# Shaping a nanobody against a YjbQ family protein

Our target is a YjbQ family protein from Anaerolineae: MVVTQEFHLSTEGYCDIHNITEAVAAAVQASGLNQGIATVFTPSATSAITTVEYESGMLADFEDFFERVAAQAWEYKHNQRWHDGNGFSHVRAALLGPSLSVPFTNKRLMLGTWQQIVFIDFDNRRRSRKVIIQLIGD

Our starting binder is a nanobody: DVQLVESGGGVVQPGGSLRLSCVASGYDSDIYSAGWYRQAPGKEREKVAHIFSNGSTIYADSAKGRFTISRDESKNTVYLQMNSLRPEDTAAYYCRARFYDLPGAYWGQGTLVTVSS

Co-folded model of the target and the binder:
């Protein structure tokens, strides 16, 4: 059985990291499925999904990491072609990826104790973002 | 609440210099990392400089050699020294910082820099 749900969030850009664990868990509960796989997907080239321990030190380290490897201040060929100034956001999103799969059983995500699902908006402006949660199971 | 307050903006002739300050107040925590951004009328906000927690720095190509970001940890203050200013540097300048024990980043309200003769 396949159940597709989605939700929306408002983001500030500039490596805006949102803990979406509760929204994904709610989607599992609302699906009527007992066990399976939850795919979490951002349909955007400037946002990404992964897991972290959601605490201030990790969030600070993570943003600074992206500044070291794909700095906002650098010139990108994307910017020269499209004149939108957000080449860094495309590179960062592609490096991290737009999706992950999380198994669930007994209607609960099989996450570790210190593991949260996060949505990251790398873009350079405020956005209304969509997250797709597609569940397959029984 | 945490506030970041920029100061030091003003009107200056081409070739002149300004030093911007960004002071953190309302919270007893050190700045972890910080950046300076600017936004000219009708343009997107762009990052011009960043200072990491270890003191290393990066700059936009438009700022390299003319701008220097620094900080004074004892005053919880971040600076942007701007030399050899050009008319295209005219913008509102914003500081953005993260703190060691807060989960988010904070923006200042901005300070205006105008470069004209």
């Amino acid at each position: 059985m396949v159940v597709t749900q989605e939700f929306h969030l408002s983001t500030e850009g500039y490596c805006d990291i949102h803990n979406i664990t509760e929204a994904v868990a709610a989607a599992v509960q609302a699906s009527g499925l007992n066990q399976g796989i939850a795919t979490v997907f951002t349909p955007s080239a400037t946002s990404a999904i992964t897991t972290v321990e959601y605490e201030s030190g990790m969030l600070a380290d993570f943003e600074d990491f992206f500044e070291r490897v794909a700095a906002q201040a650098w010139e990108y060929k994307h910017n020269q072609r499209w004149h939108d100034g957000n080449g860094f956001s495309h590179v960062r999103a592609a490096l991290l990826g737009p999706s992950l799969s999380v198994p669930f059983t007994n209607k609960r995500l099989m996450l570790g104790t210190w593991q949260q699902i996060v949505f990251i908006d790398f873009d350079n402006r405020r956005r209304s973002r969509k997250v797709i949660i597609q569940l397959i199971g029984d | 609440d945490v506030q970041l307050v920029e100061s030091g903006g003003g009107v200056v002739q081409p070739g002149g210099s300004l030093r911007l300050s960004c002071v953190a107040s309302g919270y007893d925590s050190d700045i972890y990392s910080a950046g300076w951004y600017r936004q000219a009328p009708g343009k997107e906000r762009e990052k011009v400089a960043h200072i990491f927690s270890n003191g290393s720095t990066i700059y936009a190509d438009s700022a390299k050699g003319r701008f220097t970001i620094s900080r004074d940890e004892s005053k919880n203050t971040v600076y942007l020294q701007m030399n050899s200013l050009r008319p295209e540097d005219t913008a509102a300048y914003y500081c953005r910082a993260r703190f060691y024990d807060l989960p988010g980043a904070y923006w200042g309200q901005g300070t205006l820099v105008t470069v004209s003769s």

The site centres on a helical stretch of the target from S56 to R68, rich in acidic residues and flanked by Y14, C15, Y54, E55 and Q72. Numbering runs sequentially along each chain, with no antibody scheme. Every structure and binding outcome here is a computational estimate, and none has been measured. Each round is compared with the parent sequence, the best design up to that point.

## Round 1: F52M, N54Y, D101E

We begin with F52M and N54Y in CDR2 and D101E in CDR3, which together score far below the parent. In the parent, F52 lies against target D64, E67 and R68, N54 hydrogen-bonds to that R68, and D101 only grazes target S56. The variant has no reliable pose, so we can only suspect that disturbing CDR2 is the problem.

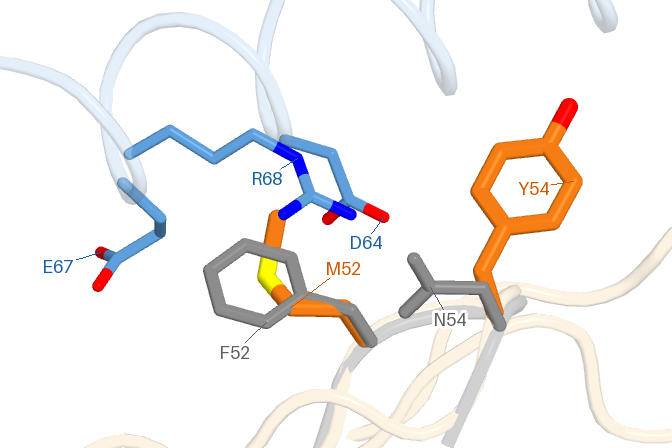
F52M and N54Y are overlaid on the parent's pose near target D64, E67 and R68, with old side chains gray, new ones orange and target residues blue. The close-ups each come from a single predicted structure, whose polar contacts are dashed; a bond that most other predictions lack is treated as absent in the text.

## Round 2: S53T, F99L, P103L

Next come S53T in CDR2 with F99L and P103L in CDR3, a set predicted to boost binding. Proline 103 touched only target S56, whereas leucine reaches across target Y54, E55, S56 and L59, plausibly burying more nonpolar surface. T53 turns a glancing contact with target D64 into side-chain and backbone hydrogen bonds. Position 99 has no lasting contact either way.

Elsewhere, binder R98 gains a hydrogen bond to the backbone of target C15, and the backbone of binder D101 gains one to target S56, while binder Y32 lets go of target D61 and D64. We cannot divide the credit, and all three mutations enter the parent sequence.

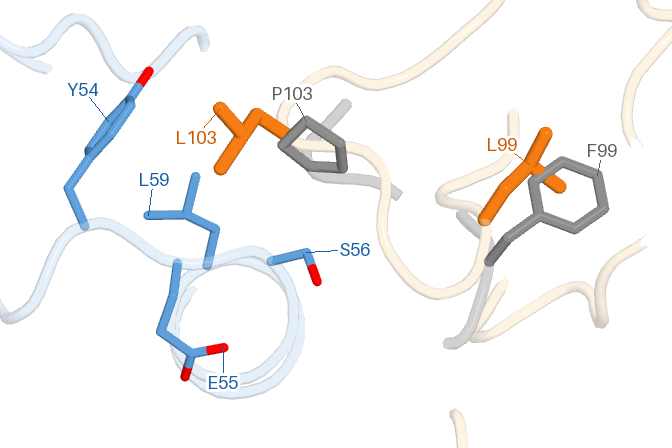
P103L and F99L are shown with target Y54, E55, S56 and L59.

## Round 3: S56G, L102F, L103N

With S56G in CDR2 and L102F and L103N in CDR3, the nanobody is predicted to bind much more weakly. Glycine removes the hydrogen bond from binder S56 to target R68. N103 bonds to the backbone of target Y54 and S56 but gives up the leucine's contact with target L59, and position 102 stays peripheral. The pose moves, pulling framework Y37 off target Y14 and Q72. New polar contacts apparently do not make up for those losses.

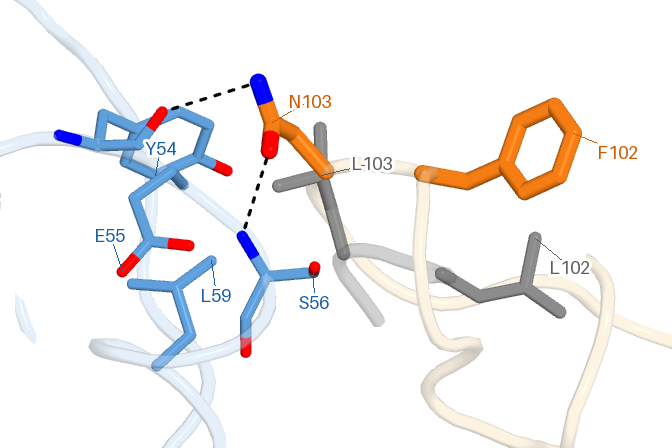
L103N and L102F appear beside target Y54, E55, S56 and L59.

## Round 4: S56K, Y59K, R98Y

The combination of S56K and Y59K in CDR2 with R98Y in CDR3 is predicted to be severely damaging. No dependable complex emerges, so consider what the parent has. Its R98 forms a salt bridge with target E63, bonds to the C15 backbone and rests on target L59 and A60. Tyrosine cannot supply that charge. Lysine at 56 could also repel target R68, while binder Y59 had only skimmed target A73.

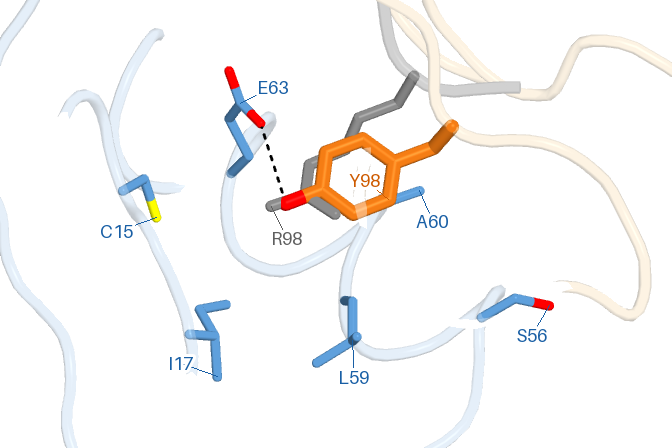
R98Y is shown among target C15, I17, S56, L59, A60 and E63.

## Round 5: F52L, T53S, L103V

Here F52L, T53S and L103V each make a side chain smaller, and the result scores far below the parent. L52 contacts target E63 and E67, losing D64 and R68. S53 keeps a hydrogen bond to target D64 but not the one from its own backbone, and V103 reaches only target Y54 and E55. The nanobody shifts and its Y37 again leaves target Y14 and Q72, so the cost may reflect the whole pose more than any single side chain.

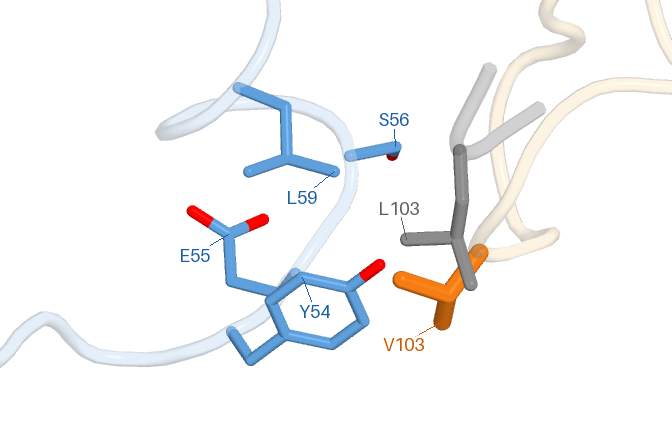
L103V is drawn with target Y54, E55, S56 and L59.

## Round 6: R98T, L103I

Two CDR3 mutations, R98T and L103I, are predicted to diminish binding sharply. The variant cannot be placed with confidence. Isoleucine keeps the hydrophobic character of L103, though its different branching may fit less well. Threonine is the likelier culprit, since it has neither the reach nor the charge that R98 brings to target E63.

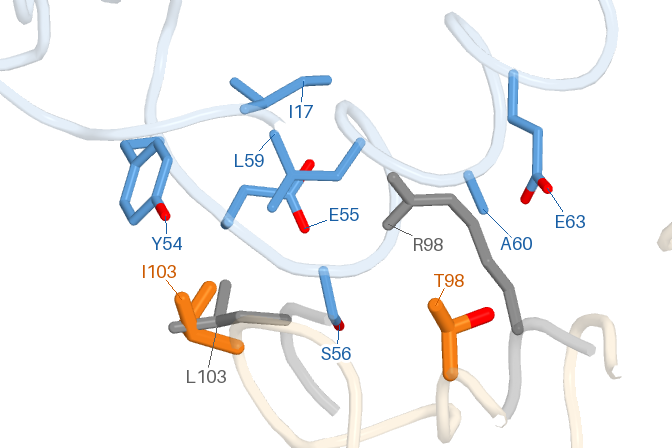
L103I and R98T are shown near target I17, Y54, E55, S56, L59, A60 and E63.

## Round 7: Y100E, D101G

Now we make Y100E and D101G in CDR3, and the pair is predicted to be advantageous. Y100 had no stable contact, and glutamate merely brushes target S56. G101 keeps the backbone hydrogen bond to that serine, which needs no side chain. Binder H50 picks up a bond to target D64, while L103 slips off target S56.

Glycine may let the loop settle more comfortably, but these small contact changes do not clearly explain the gain. Both mutations join the parent sequence.

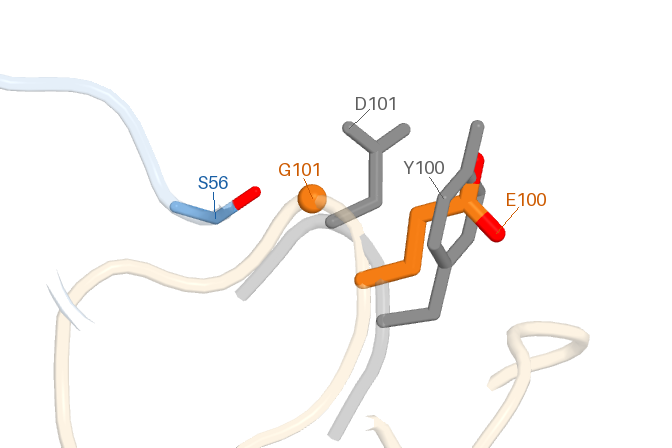
D101G and Y100E are shown beside target S56.

## Round 8: F52L, T53S, L103V

On this updated parent we revisit F52L, T53S and L103V, and they are predicted to be tolerated, scoring about level with it. L52 retains target D64, E67 and R68, S53 makes both hydrogen bonds to D64, and V103 covers target Y54, E55 and L59. Binder I58 gains target A71, while binder H50 and N54 lose their hydrogen bonds.

The same mutations were costly in round 5, so their predicted effect appears to depend on the neighbouring CDR3 sequence. With no gain, we keep the parent.

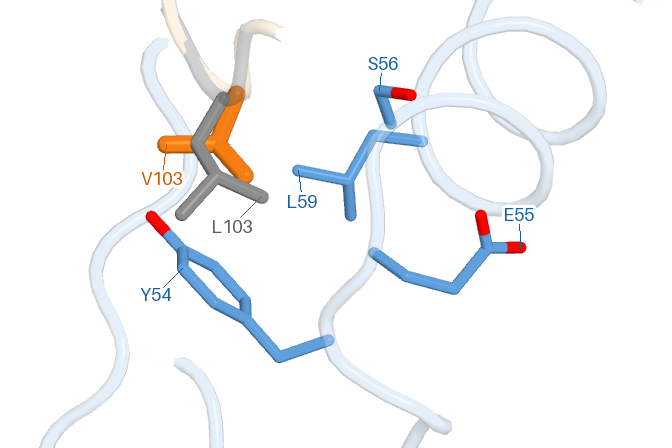
L103V sits alongside target Y54, E55, S56 and L59.

## Round 9: T53H, R98V, G101T

Together, T53H, R98V and G101T are predicted to be very harmful. There is no trustworthy pose to inspect. Histidine may crowd the spot where T53 bonds to target D64, and threonine may restrict the loop at G101. Valine cannot pair with target E63, and once more a variant lacking R98 fails to settle on the target.

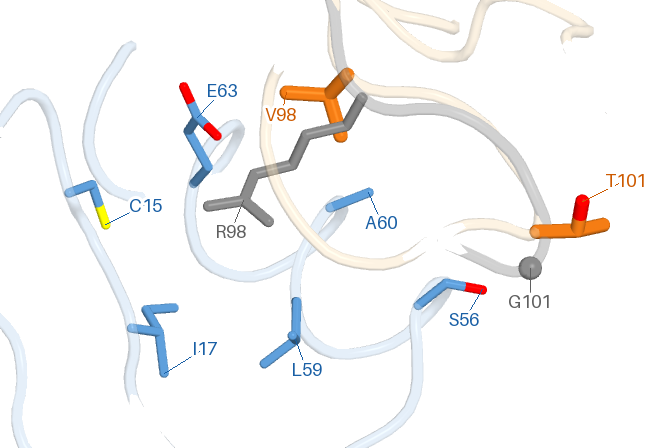
R98V and G101T are displayed with target C15, I17, S56, L59, A60 and E63.

## Round 10: I58M, L99Q, L102S

I58M in CDR2, with L99Q and L102S in CDR3, is predicted to be harmless, though no improvement. Methionine trades the isoleucine's contact with target E67 for one with A71. Positions 99 and 102 only skim target S56 before and after, which probably explains why polar residues can stand in for leucine. The parent stays.

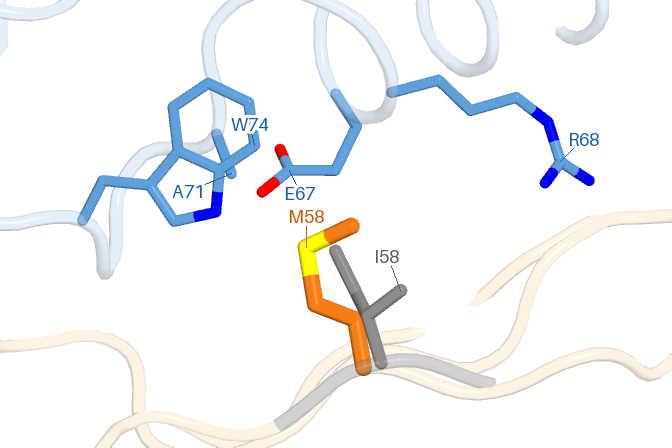
I58M is shown near target E67, R68, A71 and W74.

## Round 11: N54R, R96V

Pairing N54R in CDR2 with R96V in CDR3 gives a design that scores far below the parent. Asparagine hydrogen-bonded to target R68, whereas arginine lies against D64 and brings its positive charge close to R68. V96 makes no lasting contact, forfeiting the salt bridge to target E63 and the hydrogen bond to the Y14 backbone. The pose shifts, and binder Y37 loses target Q72. Either mutation could account for the drop.

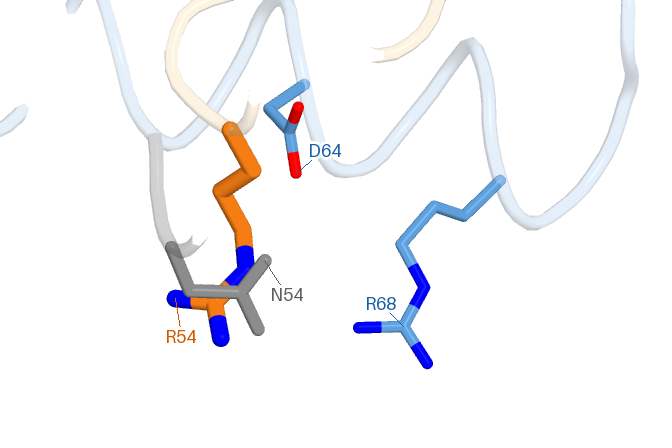
N54R is drawn next to target D64 and R68.

## Round 12: S33V, N54G, S56L

We turn to S33V in CDR1 with N54G and S56L in CDR2, which are predicted to diminish binding. V33 adds packing against target A60 and D64, where serine hardly made contact. But G54 and L56 abandon both hydrogen bonds to target R68, and binder R98 packs less extensively. This suggests that R68 is best served by small, neutral hydrogen-bonding partners.

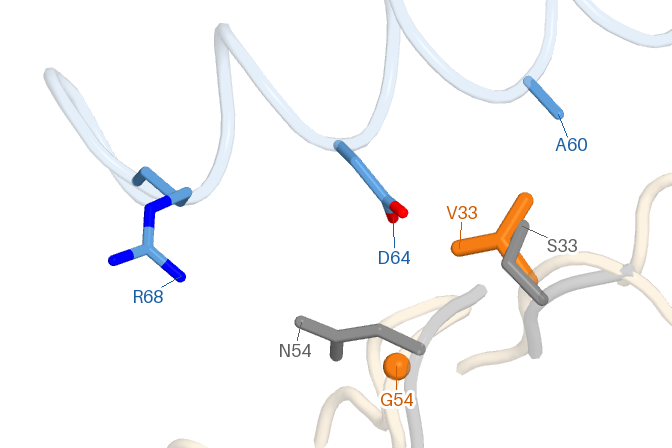
S33V and N54G are shown with target A60, D64 and R68.

## Round 13: Y32R, I58V, L99F

A variant carrying Y32R in CDR1, I58V and L99F is predicted to bind more weakly. R32 gains a salt bridge to target D61 and keeps A60, but loses the tyrosine's contacts with target S56 and G57. V58 touches target A71 instead of E67, F99 makes no lasting contact, and binder R98 comes off target L59. An exposed salt bridge competes with water, so it may be worth less than the packing it replaces.

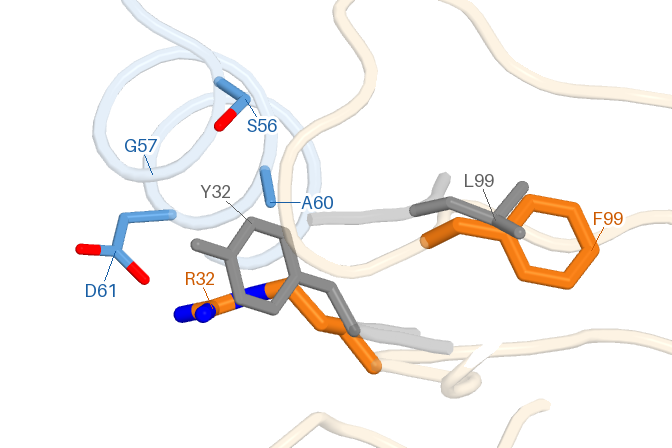
Y32R and L99F appear with target S56, G57, A60 and D61.

## Round 14: F52I, I58L, R96E

The mutations F52I, I58L and R96E are predicted to be highly damaging. No convincing pose is found. In the parent, F52 and I58 both rest on target E67, and reshaping them may loosen that fit. The stronger suspect is the charge reversal at 96, which would turn attraction to target E63 into repulsion.

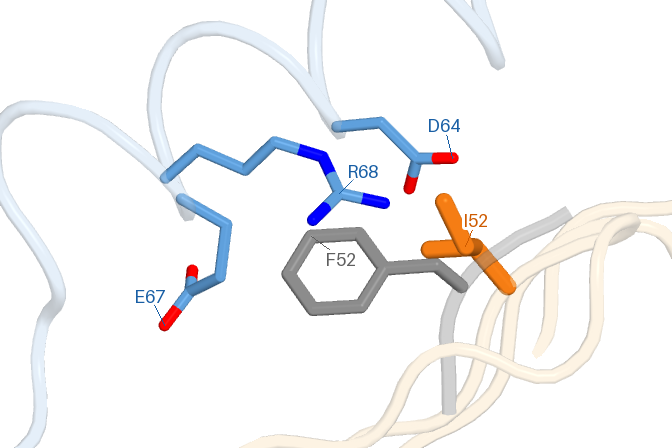
F52I is overlaid on the parent's pose beside target D64, E67 and R68.

## Round 15: S33T, T53S, G104R

S33T in CDR1, T53S in CDR2 and G104R in CDR3 together score above the parent. Where S33 barely reached target D64, threonine hydrogen-bonds to it and also packs against target A60. Position 53 returns to serine with both D64 hydrogen bonds intact, and R104, like the glycine before it, has no steady partner. Binder I58 and R98 give up some packing. T33 offers the clearest explanation, although it is not tested alone, and all three mutations pass into the parent sequence.

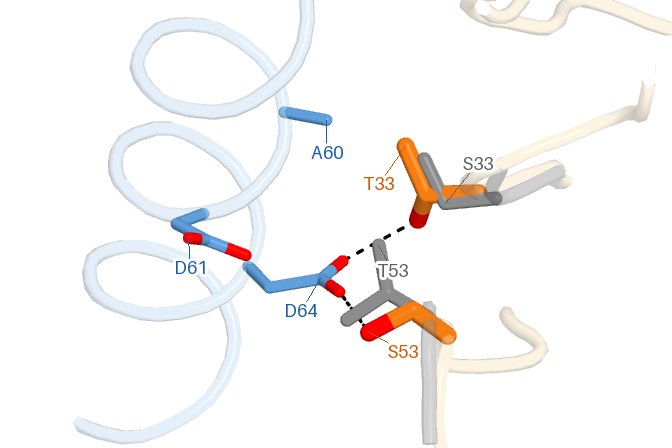
T53S and S33T are shown with target A60, D61 and D64.

## Round 16: Y32S, H50N, F52Y

With Y32S in CDR1 and H50N and F52Y in CDR2, the design is predicted to bind far more weakly. Y52 preserves the phenylalanine's contacts and adds a hydrogen bond to the backbone of target E67. However, S32 loses the tyrosine's coverage of target S56, G57 and A60, and N50 drops the bond to target D64 while scarcely reaching E67. Binder T33 also leaves target A60. The two lost rings probably outweigh the new bond.

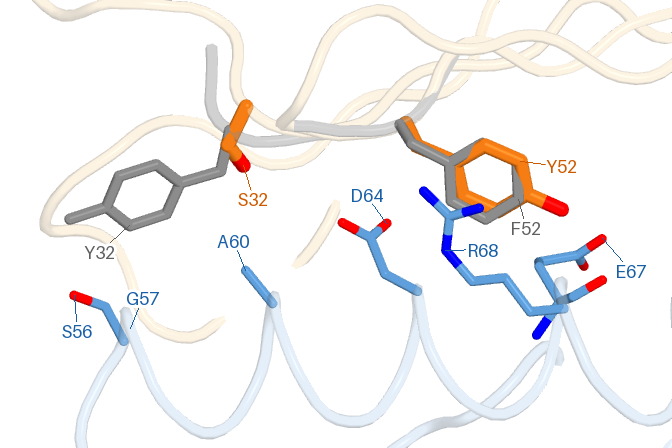
F52Y and Y32S are drawn with target S56, G57, A60, D64, E67 and R68.

## What this target wants

The best design comes from round 15 and scores far above the start, with a confidently predicted interface. It carries S33T, F99L, Y100E, D101G, P103L and G104R.

Its sequence is: DVQLVESGGGVVQPGGSLRLSCVASGYDSDIYTAGWYRQAPGKEREKVAHIFSNGSTIYADSAKGRFTISRDESKNTVYLQMNSLRPEDTAAYYCRARLEGLLRAYWGQGTLVTVSS

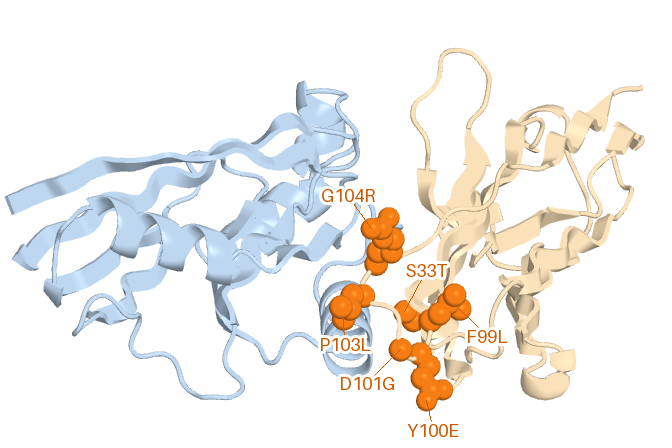
The final complex shows the target in pale blue and the binder in pale orange, with side chains that differ from the start as orange spheres.

The predictions favor arginines at binder positions 96 and 98, both pairing with target E63 and bonding to the backbone at Y14 and C15. Every variant that replaces either scores far lower, though always alongside other mutations. They also favor hydrogen-bonding groups around target D64, supplied by T33, H50 and a serine or threonine at 53, and the neutral polar N54 and S56 facing target R68.

For packing, the preferred binder residues are Y32 over target G57 and A60, F52 along the helix, and L103 against target Y54, E55 and L59. Leucine at 52 and valine at 103 are tolerated in only one of two backgrounds. Framework Y37, K47 and W107 complete the interface at target Y14, E67 and Q72. Binder G101 contributes through its backbone, while positions 99 and 102 appear permissive.

The predictions argue against putting positive charge beside target R68 or negative charge beside E63, and against giving up broad packing for an isolated polar contact.